# Sequence variants of a 70-residue minibinder against a Bacteroidota peptidylprolyl isomerase

## The starting design and how it sits

The target is a peptidylprolyl isomerase from Bacteroidota, possibly one domain of the full protein. Enzymes of this family speed the cis-trans isomerization of peptide bonds that precede proline.

Target sequence: MKKYIVIILAAFALFACESSKNYSVQVANQKKKIKEYIAKHNLNILSSYPKDSVFKPADYLWENEDSIVFHLTQKGNGREVKVGDIVQVRWVQYTLDGKDSVSYWTTSDLSFPLEIMYNPNSAAERNNLNCIGWQSAIGKMKHSGAVADIIIPSPIGLLHAFNSVTAYRYKFTFLVLPK

Starting design: RPQFLLVRKEGEQWIYEADPKTFEVLKKYKLPEVAKGIEEYFLIKKNGIYYIIFYDANGELQIIELKPEQ

This is the structural model for those sequences.
Amino acid sequence: MKKYIVIILAAFALFACESSKNYSVQVANQKKKIKEYIAKHNLNILSSYPKDSVFKPADYLWENEDSIVFHLTQKGNGREVKVGDIVQVRWVQYTLDGKDSVSYWTTSDLSFPLEIMYNPNSAAERNNLNCIGWQSAIGKMKHSGAVADIIIPSPIGLLHAFNSVTAYRYKFTFLVLPK
Amino acid sequence: RPQFLLVRKEGEQWIYEADPKTFEVLKKYKLPEVAKGIEEYFLIKKNGIYYIIFYDANGELQIIELKPEQ
Repeated sequence: MKKYIVIILAAFALFACESSKNYSVQVANQKKKIKEYIAKHNLNILSSYPKDSVFKPADYLWENEDSIVFHLTQKGNGREVKVGDIVQVRWVQYTLDGKDSVSYWTTSDLSFPLEIMYNPNSAAERNNLNCIGWQSAIGKMKHSGAVADIIIPSPIGLLHAFNSVTAYRYKFTFLVLPK
Repeated sequence: RPQFLLVRKEGEQWIYEADPKTFEVLKKYKLPEVAKGIEEYFLIKKNGIYYIIFYDANGELQIIELKPEQ
């Protein structure tokens, strides 16, 4: 009995250790790819949000390696988003090498935006329709109609990005629904 | 009703038909070379058939039936 318990525990420890090591390597590689993107595009990393909310073309906010890389492309003309608001979101998702993309940007009679609640302080549900990275972006964008260019590391990304341990870049926008 | 995504993957362009609640891909429609590089388009449905409408690289209006890959 004790012999089999020890063997079983050792097996679980070996699998957990290998799993943790492989994931840690993938996360480290992802962080390296984000830094390579920053260097390749000559991005200027800001330490704090610009006082006038004006981002020069190369100005990107990156508070820490676990947060989004953020650029406000266009200020919104609408009201400031508040916790509990329903927002309509649109995006284009790009691989960091720029070769592949998925666009949910175009409006047409057959296309309708994704609606999510702005709730950045709640435990984020991990799915393919919302993530912590999007909530963080909306809070930094502030106003309905804003447009941002963002990089979301996988731990705060959509479920598919989390599962593939892949950082994606987004062109992202939202509209606050009228009450 | 489904959602639609414009996908660029491995040098080719697609329209993906996806579940509106999960974004699970239901069908893929390969776009022809004339659609390469488009960012703006319209989708319409007429008599059960989807069409994509866009201006090509030469500025010419294109209307193309979406045919499922399968």

The starting design lays its first strand beside a target strand. Binder Leu6 and Arg8 pair backbone to backbone with target Ser103 and Ser101, while Leu5 and Val7 pack against Val102. Gln3 reaches Tyr104 and Phe112, and the Arg8 side chain bonds to the backbone of Gly98 and Lys99. In a loop, Phe23 covers Trp91, Tyr104 and Leu129. Farther along, Tyr41, Phe42, Leu43 and Tyr50 line target residues 106 to 110.

All structures here are models, and every verdict on binding comes from a computed interface prediction, not a measurement. Each variant is compared with the working design, the best predicted so far.

## Phe23Tyr/Glu40Asp

The thing to know about Phe23Tyr/Glu40Asp is that it is predicted to weaken the interaction with the target severely. The working design stays as it was. Phe23 packs on target Trp91, Tyr104 and Leu129, and Glu40 only grazes Thr106; the variant has no reliable placement. Tyrosine's added hydroxyl may suit this largely nonpolar patch poorly, though Glu40Asp could contribute.

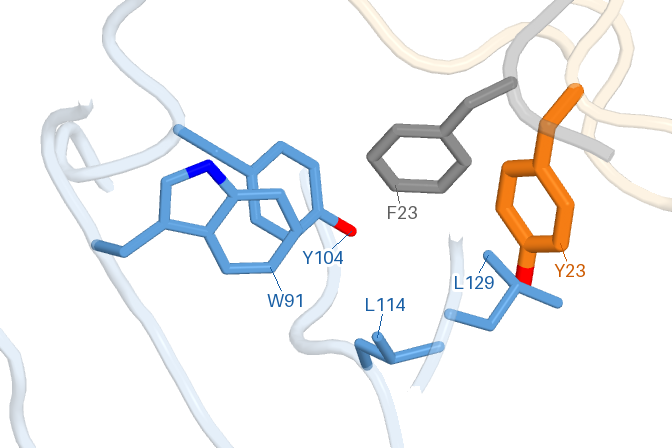
Phe23Tyr laid onto the earlier pose, with the old side chain gray, the new one orange, and target Trp91, Tyr104, Leu114 and Leu129 blue. Dashes in these pictures mark polar contacts in a single prediction; the text goes by what most predictions agree on, which may be fewer bonds.

## Gln3Tyr/Glu39Asp

Gln3Tyr/Glu39Asp appears inconsequential for predicted binding, and the working design is kept. Gln3, on the first strand, hydrogen-bonds to target Tyr104 and packs on it and Phe112. Tyr3 gives up the bond and Phe112 but packs on Tyr104 and Leu114. The backbone of Asp39 gains a bond to Thr106, while Phe23 loses Tyr104. The new aromatic packing may repay the lost hydrogen bond.

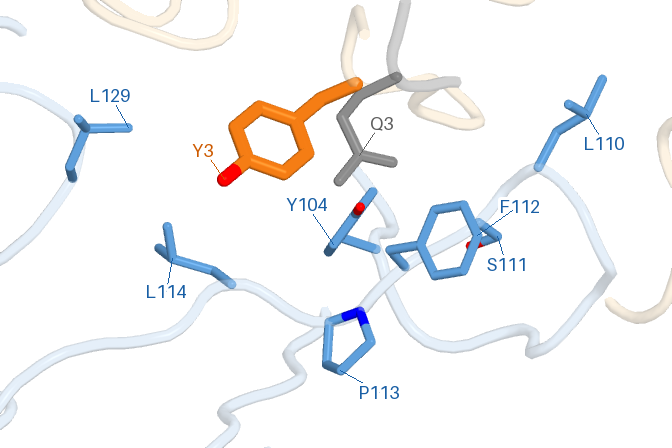
Gln3Tyr near target Tyr104, Leu110, Ser111, Phe112, Pro113, Leu114 and Leu129.

## Lys45Glu/Lys46Val

Lys45Glu/Lys46Val on the target: probable improvement, by prediction. Both mutations enter the working design. They sit on the fourth strand, where residue 45 makes only slight contact with target Leu110 before and after, and residue 46 has no lasting contact in either model. The contacts therefore do not explain the gain, nor can it be assigned to one mutation.

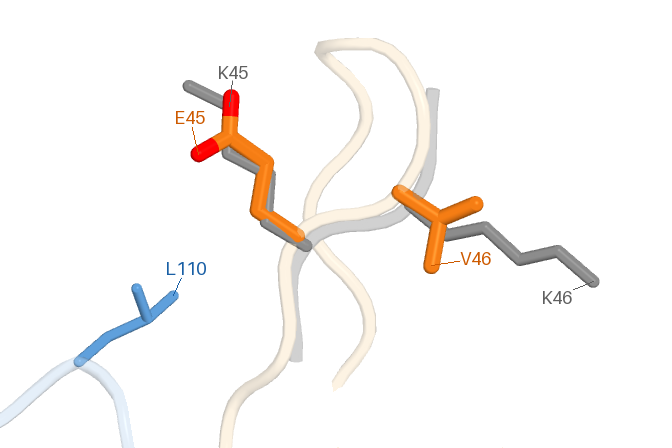
Lys45Glu and Lys46Val near target Leu110.

## Leu5Ile/Val7Tyr

The Leu5Ile/Val7Tyr variant's predicted engagement with the target likely fades, and by a wide margin. The working design is unchanged. Leu5 packs on target Val102 and Tyr104, and Val7 on Val102, but the model finds no dependable position for the variant. Tyrosine is much larger than valine and may not fit against Val102; the effect of Leu5Ile remains unseparated.

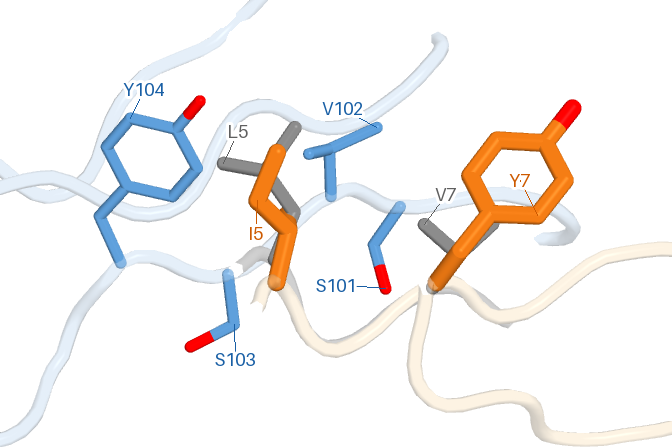
Leu5Ile and Val7Tyr near target Ser101, Val102, Ser103 and Tyr104.

## Gln3Asn/Leu5Asn/Glu40Ser

The thing to know about Gln3Asn/Leu5Asn/Glu40Ser is that it is predicted to weaken the interaction with the target greatly. None of the three mutations is retained. Gln3 bonds to and packs on target Tyr104, Leu5 packs on Val102 and Tyr104, and Glu40 touches Thr106 lightly. The variant cannot be placed with confidence, so the contacts do not show which change matters.

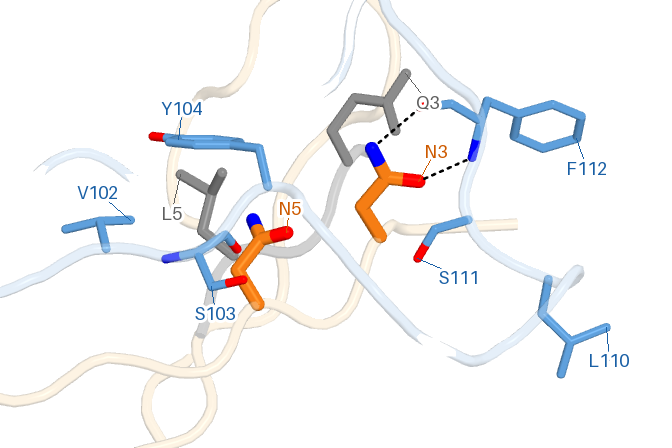
Gln3Asn and Leu5Asn near target Val102, Ser103, Tyr104, Leu110, Ser111 and Phe112.

## Leu6His/Phe42Glu

Leu6His/Phe42Glu appears inconsequential for predicted binding, so the working design stands. His6 keeps the backbone pairing with target Ser103. Phe42 packs on Ser108 and Asp109; Glu42 still packs on Ser108, and its side chain bonds to the backbone of Asp109. That bond may offset the cost of setting a negative charge near the aspartate.

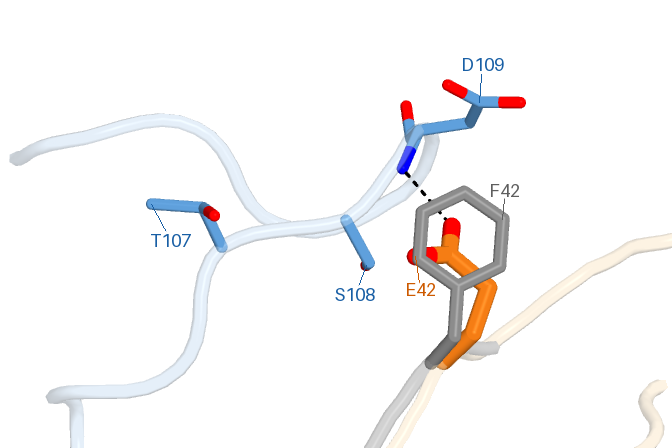
Phe42Glu near target Thr107, Ser108 and Asp109.

## Phe23Met/Phe42Gln

Phe23Met/Phe42Gln on the target: probable improvement, again a computed one. Both mutations are carried forward. Met23 keeps target Leu129 but loses Trp91 and Tyr104, and Gln42 keeps Ser108 but loses Asp109. The shorter contact list does not account for the gain. Glutamine's uncharged polarity may suit Ser108 and its surroundings, but the two mutations are not tested apart.

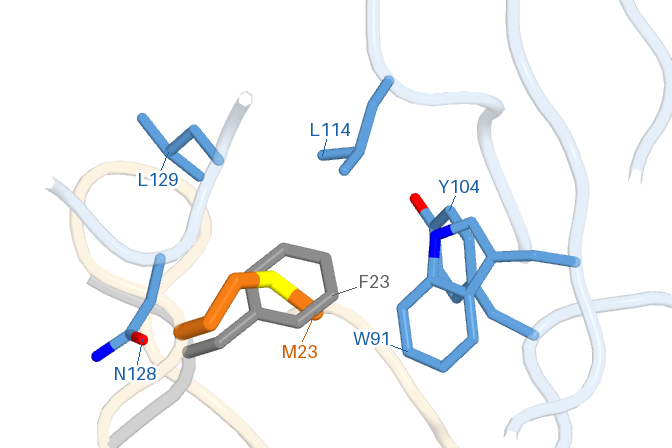
Phe23Met near target Trp91, Tyr104, Leu114, Asn128 and Leu129.

## Arg8Thr/Glu10Asp

The Arg8Thr/Glu10Asp variant's engagement with the target likely remains steady in the prediction, and the working design does not change. Arg8's side chain bonds to the backbone of target Gly98 and Lys99. Thr8 loses those bonds but keeps the backbone pairing with Ser101. Asp10 keeps its backbone bond to Asp100, despite their like charges, while Leu5 loses Trp91. The surviving backbone bonds may limit the cost.

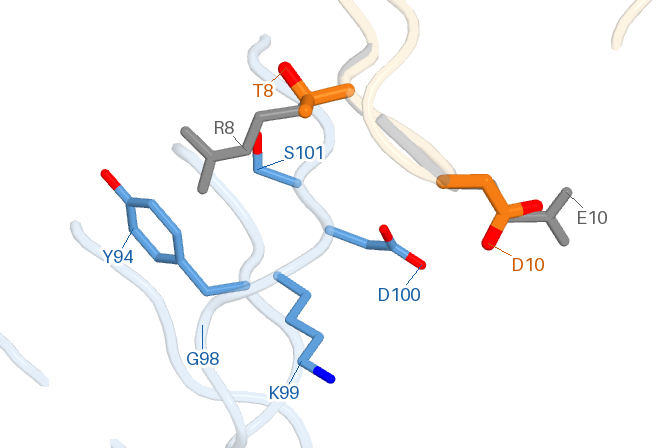
Arg8Thr and Glu10Asp near target Tyr94, Gly98, Lys99, Asp100 and Ser101.

## Val7Pro/Glu10Asp/Gln42Glu

The thing to know about Val7Pro/Glu10Asp/Gln42Glu is that it is predicted to weaken the interaction with the target drastically. The working design is retained. Val7 packs on target Val102, the Glu10 backbone bonds to Asp100, and Gln42 packs on Ser108; none of this survives in a trustworthy model. Proline fits poorly within a strand, which may be the main fault, though the mutations come together.

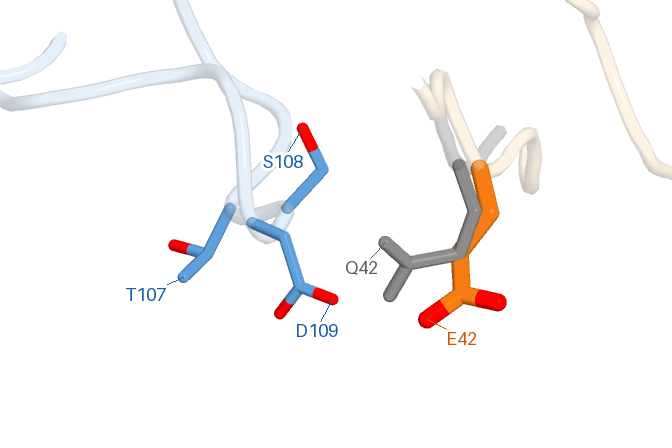
Gln42Glu laid onto the earlier design's pose, near target Thr107, Ser108 and Asp109.

## Arg8His/Leu43Trp

Arg8His/Leu43Trp appears strongly detrimental to predicted binding, and the working design remains. His8 keeps the backbone pairing with target Ser101 but loses the side-chain bonds to Gly98 and Lys99. Trp43 still packs on Leu110, yet Phe4 and Tyr50 no longer do, and the Glu39 backbone loses Thr106. Tryptophan's bulk may crowd out its neighbors on Leu110.

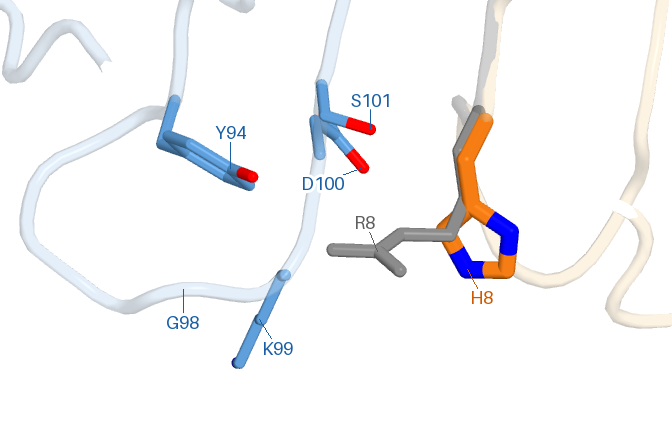
Arg8His near target Tyr94, Gly98, Lys99, Asp100 and Ser101.

## Leu6Arg/Glu39Arg/Ile44Val

Leu6Arg/Glu39Arg/Ile44Val on the target: probable impairment, and a large one by prediction. The working design is kept. Arg6 preserves the backbone pairing with target Ser103, and Lys9 gains Asp100. Arg39, however, lacks the backbone bond to Thr106 that Glu39 makes, Tyr41 and Gln42 lose Thr106 and Ser108, and Val44 loses a faint touch on Leu110. The loosened contacts at 106 to 108 may underlie the loss, but no single mutation can be blamed.

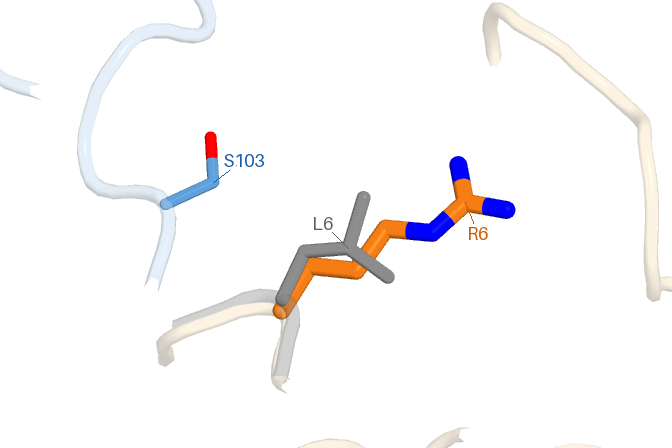
Leu6Arg near target Ser103.

## Leu5Ser/Tyr41Ser/Glu45Ile

The Leu5Ser/Tyr41Ser/Glu45Ile variant's engagement with the target likely remains steady, as modelled, and the working design is unaltered. Leu5 packs on target Trp91, Val102 and Tyr104; Ser5 keeps only Tyr104. Ser41 trades packing on Thr106 for a backbone bond to Ser108, and Ile45 loses a slight touch on Leu110. Gln3 lets go of Tyr104, while Met23 gains Trp91 and Tyr104 and Lys9 gains Asp100. These gains may balance the losses.

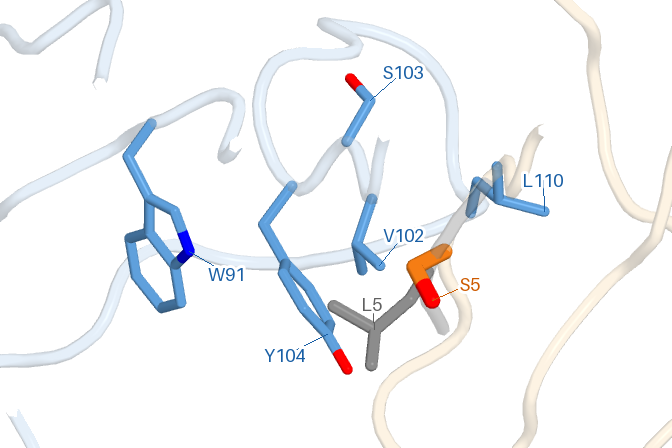
Leu5Ser near target Trp91, Val102, Ser103, Tyr104 and Leu110.

## Gln3Ala/Arg8Ser/Glu10Asp

The thing to know about Gln3Ala/Arg8Ser/Glu10Asp is that it is predicted to strengthen the interaction with the target. All three mutations join the working design. Ala3 still packs on target Tyr104 but loses Gln3's hydrogen bonds to Tyr104 and the Phe112 backbone. Ser8 keeps only the backbone pairing with Ser101, Asp10 keeps its backbone bond to Asp100, and Lys9 now packs on Asp100. Fewer bonds accompany a better prediction, which the contacts leave unexplained.

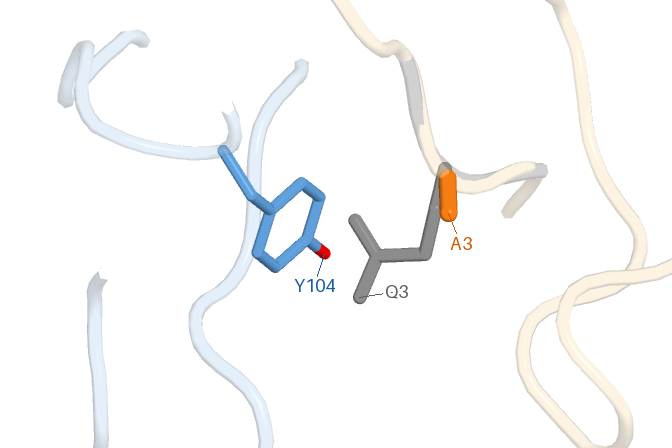
Gln3Ala near target Tyr104, with the old binder laid onto the new pose.

## Val7Tyr/Ser8Asp

Val7Tyr/Ser8Asp appears highly detrimental to predicted binding, so the working design persists. Tyr7 still packs on target Val102, and Asp8 keeps the backbone pairing with Ser101, but the whole binder shifts. Pro2 and Phe4 gain backbone bonds to Phe112 and Ser111, while Glu39 loses its own to Thr106. Tyrosine's extra size may force the shift, though Ser8Asp is not ruled out.

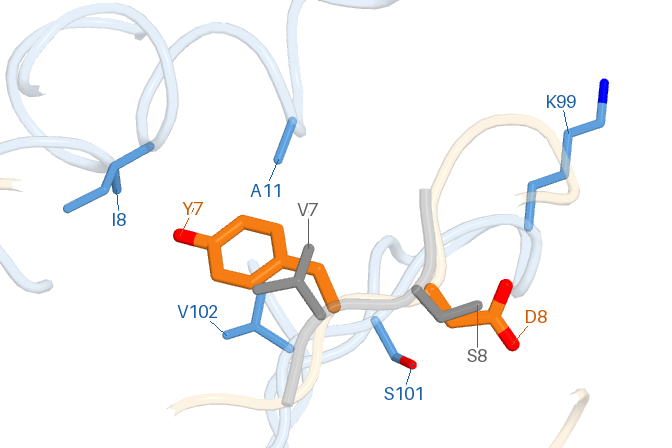
Val7Tyr and Ser8Asp near target Ile8, Ala11, Lys99, Ser101 and Val102.

## Tyr16Leu/Leu43Gln

Tyr16Leu/Leu43Gln on the target: probable impairment, with a large predicted drop. The working design stays in place. Residue 16, on the second strand, has no lasting target contact either way. Gln43 still packs on target Leu110 and adds a backbone bond to Ser108; Phe4 gains Ser111, and Lys9 forms a salt bridge with Asp100. Lost are Met23 on Asn128, the Glu39 backbone bond to Thr106 and Gln42's side-chain bond to the Thr107 backbone. Polar glutamine may suit Leu110 less well than leucine.

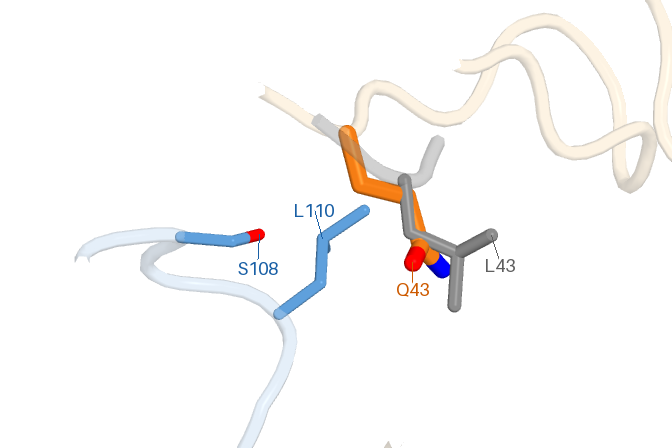
Leu43Gln near target Ser108 and Leu110.

## Glu40Ala/Glu69His/Gln70Arg

The Glu40Ala/Glu69His/Gln70Arg variant's predicted engagement with the target likely fades, and the working design is not replaced. Ala40 gives up a light touch on target Thr106, and the two tail residues have no lasting contact before or after. Gln42 loses Ser108, while the Phe4 backbone gains a bond to Ser111. These small changes do not clearly explain the result.

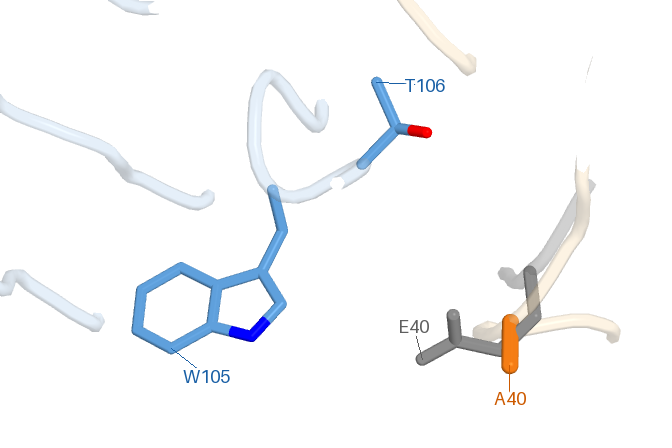
Glu40Ala near target Trp105 and Thr106.

## Phe4Ile/Leu6Pro

The thing to know about Phe4Ile/Leu6Pro is that it is predicted to weaken the interaction with the target heavily. The working design is left as it was. Ile4 swaps packing on target Leu110 for a backbone bond to Ser111. Pro6 keeps the pairing with Ser103, but the binder shifts, and Glu39, Tyr41 and Gln42 lose their holds on Thr106 and Thr107. Proline's poor fit within a strand may contribute, alongside the loss of Phe4.

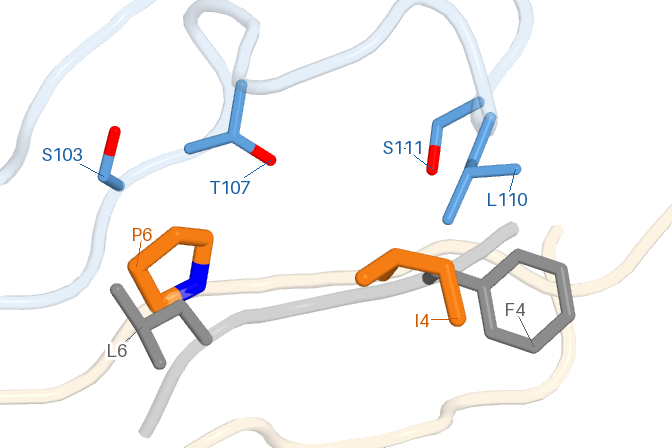
Phe4Ile and Leu6Pro near target Ser103, Thr107, Leu110 and Ser111.

## The final design

The best design is the one reached with Gln3Ala/Arg8Ser/Glu10Asp, which also carries Phe23Met/Phe42Gln and Lys45Glu/Lys46Val. It is predicted to bind far better than the starting design, with a confidently modelled interface.

Final design: RPAFLLVSKDGEQWIYEADPKTMEVLKKYKLPEVAKGIEEYQLIEVNGIYYIIFYDANGELQIIELKPEQ

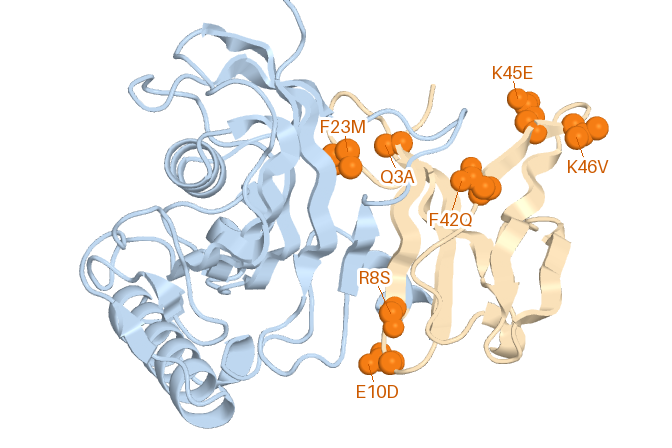
The whole final complex, with the target pale blue, the binder pale orange, and side chains that differ from the start shown as orange spheres.

## What this target wants from a binder

The predictions favor a first strand that pairs with target Ser101 and Ser103 through the backbone of residues 8 and 6. Because that pairing survives many side chains, it is not sufficient alone. Position 7 favors compact valine against Val102: tyrosine twice and proline once accompany large losses, always with other mutations. Leucine at 5 is the safe choice, although serine is tolerated in one combination. Small alanine at 3 and serine at 8 belong to an improved trio, and Phe4 is best kept on Leu110.

Around the loops, methionine at 23 and polar, uncharged glutamine at 42 arrive together in an improvement. Leucine at 43 suits Leu110; tryptophan and glutamine there both appear in much weaker variants. The backbone bond from Glu39 to Thr106 is worth preserving, since it is missing from several of the weaker models.

The predictions advise against proline in the first strand and bulk at position 7. Near Asp100, Lys9 offers a complementary charge, while Asp10 is tolerated through its backbone bond. As most mutations were tried in company, these remain preferences to test one at a time.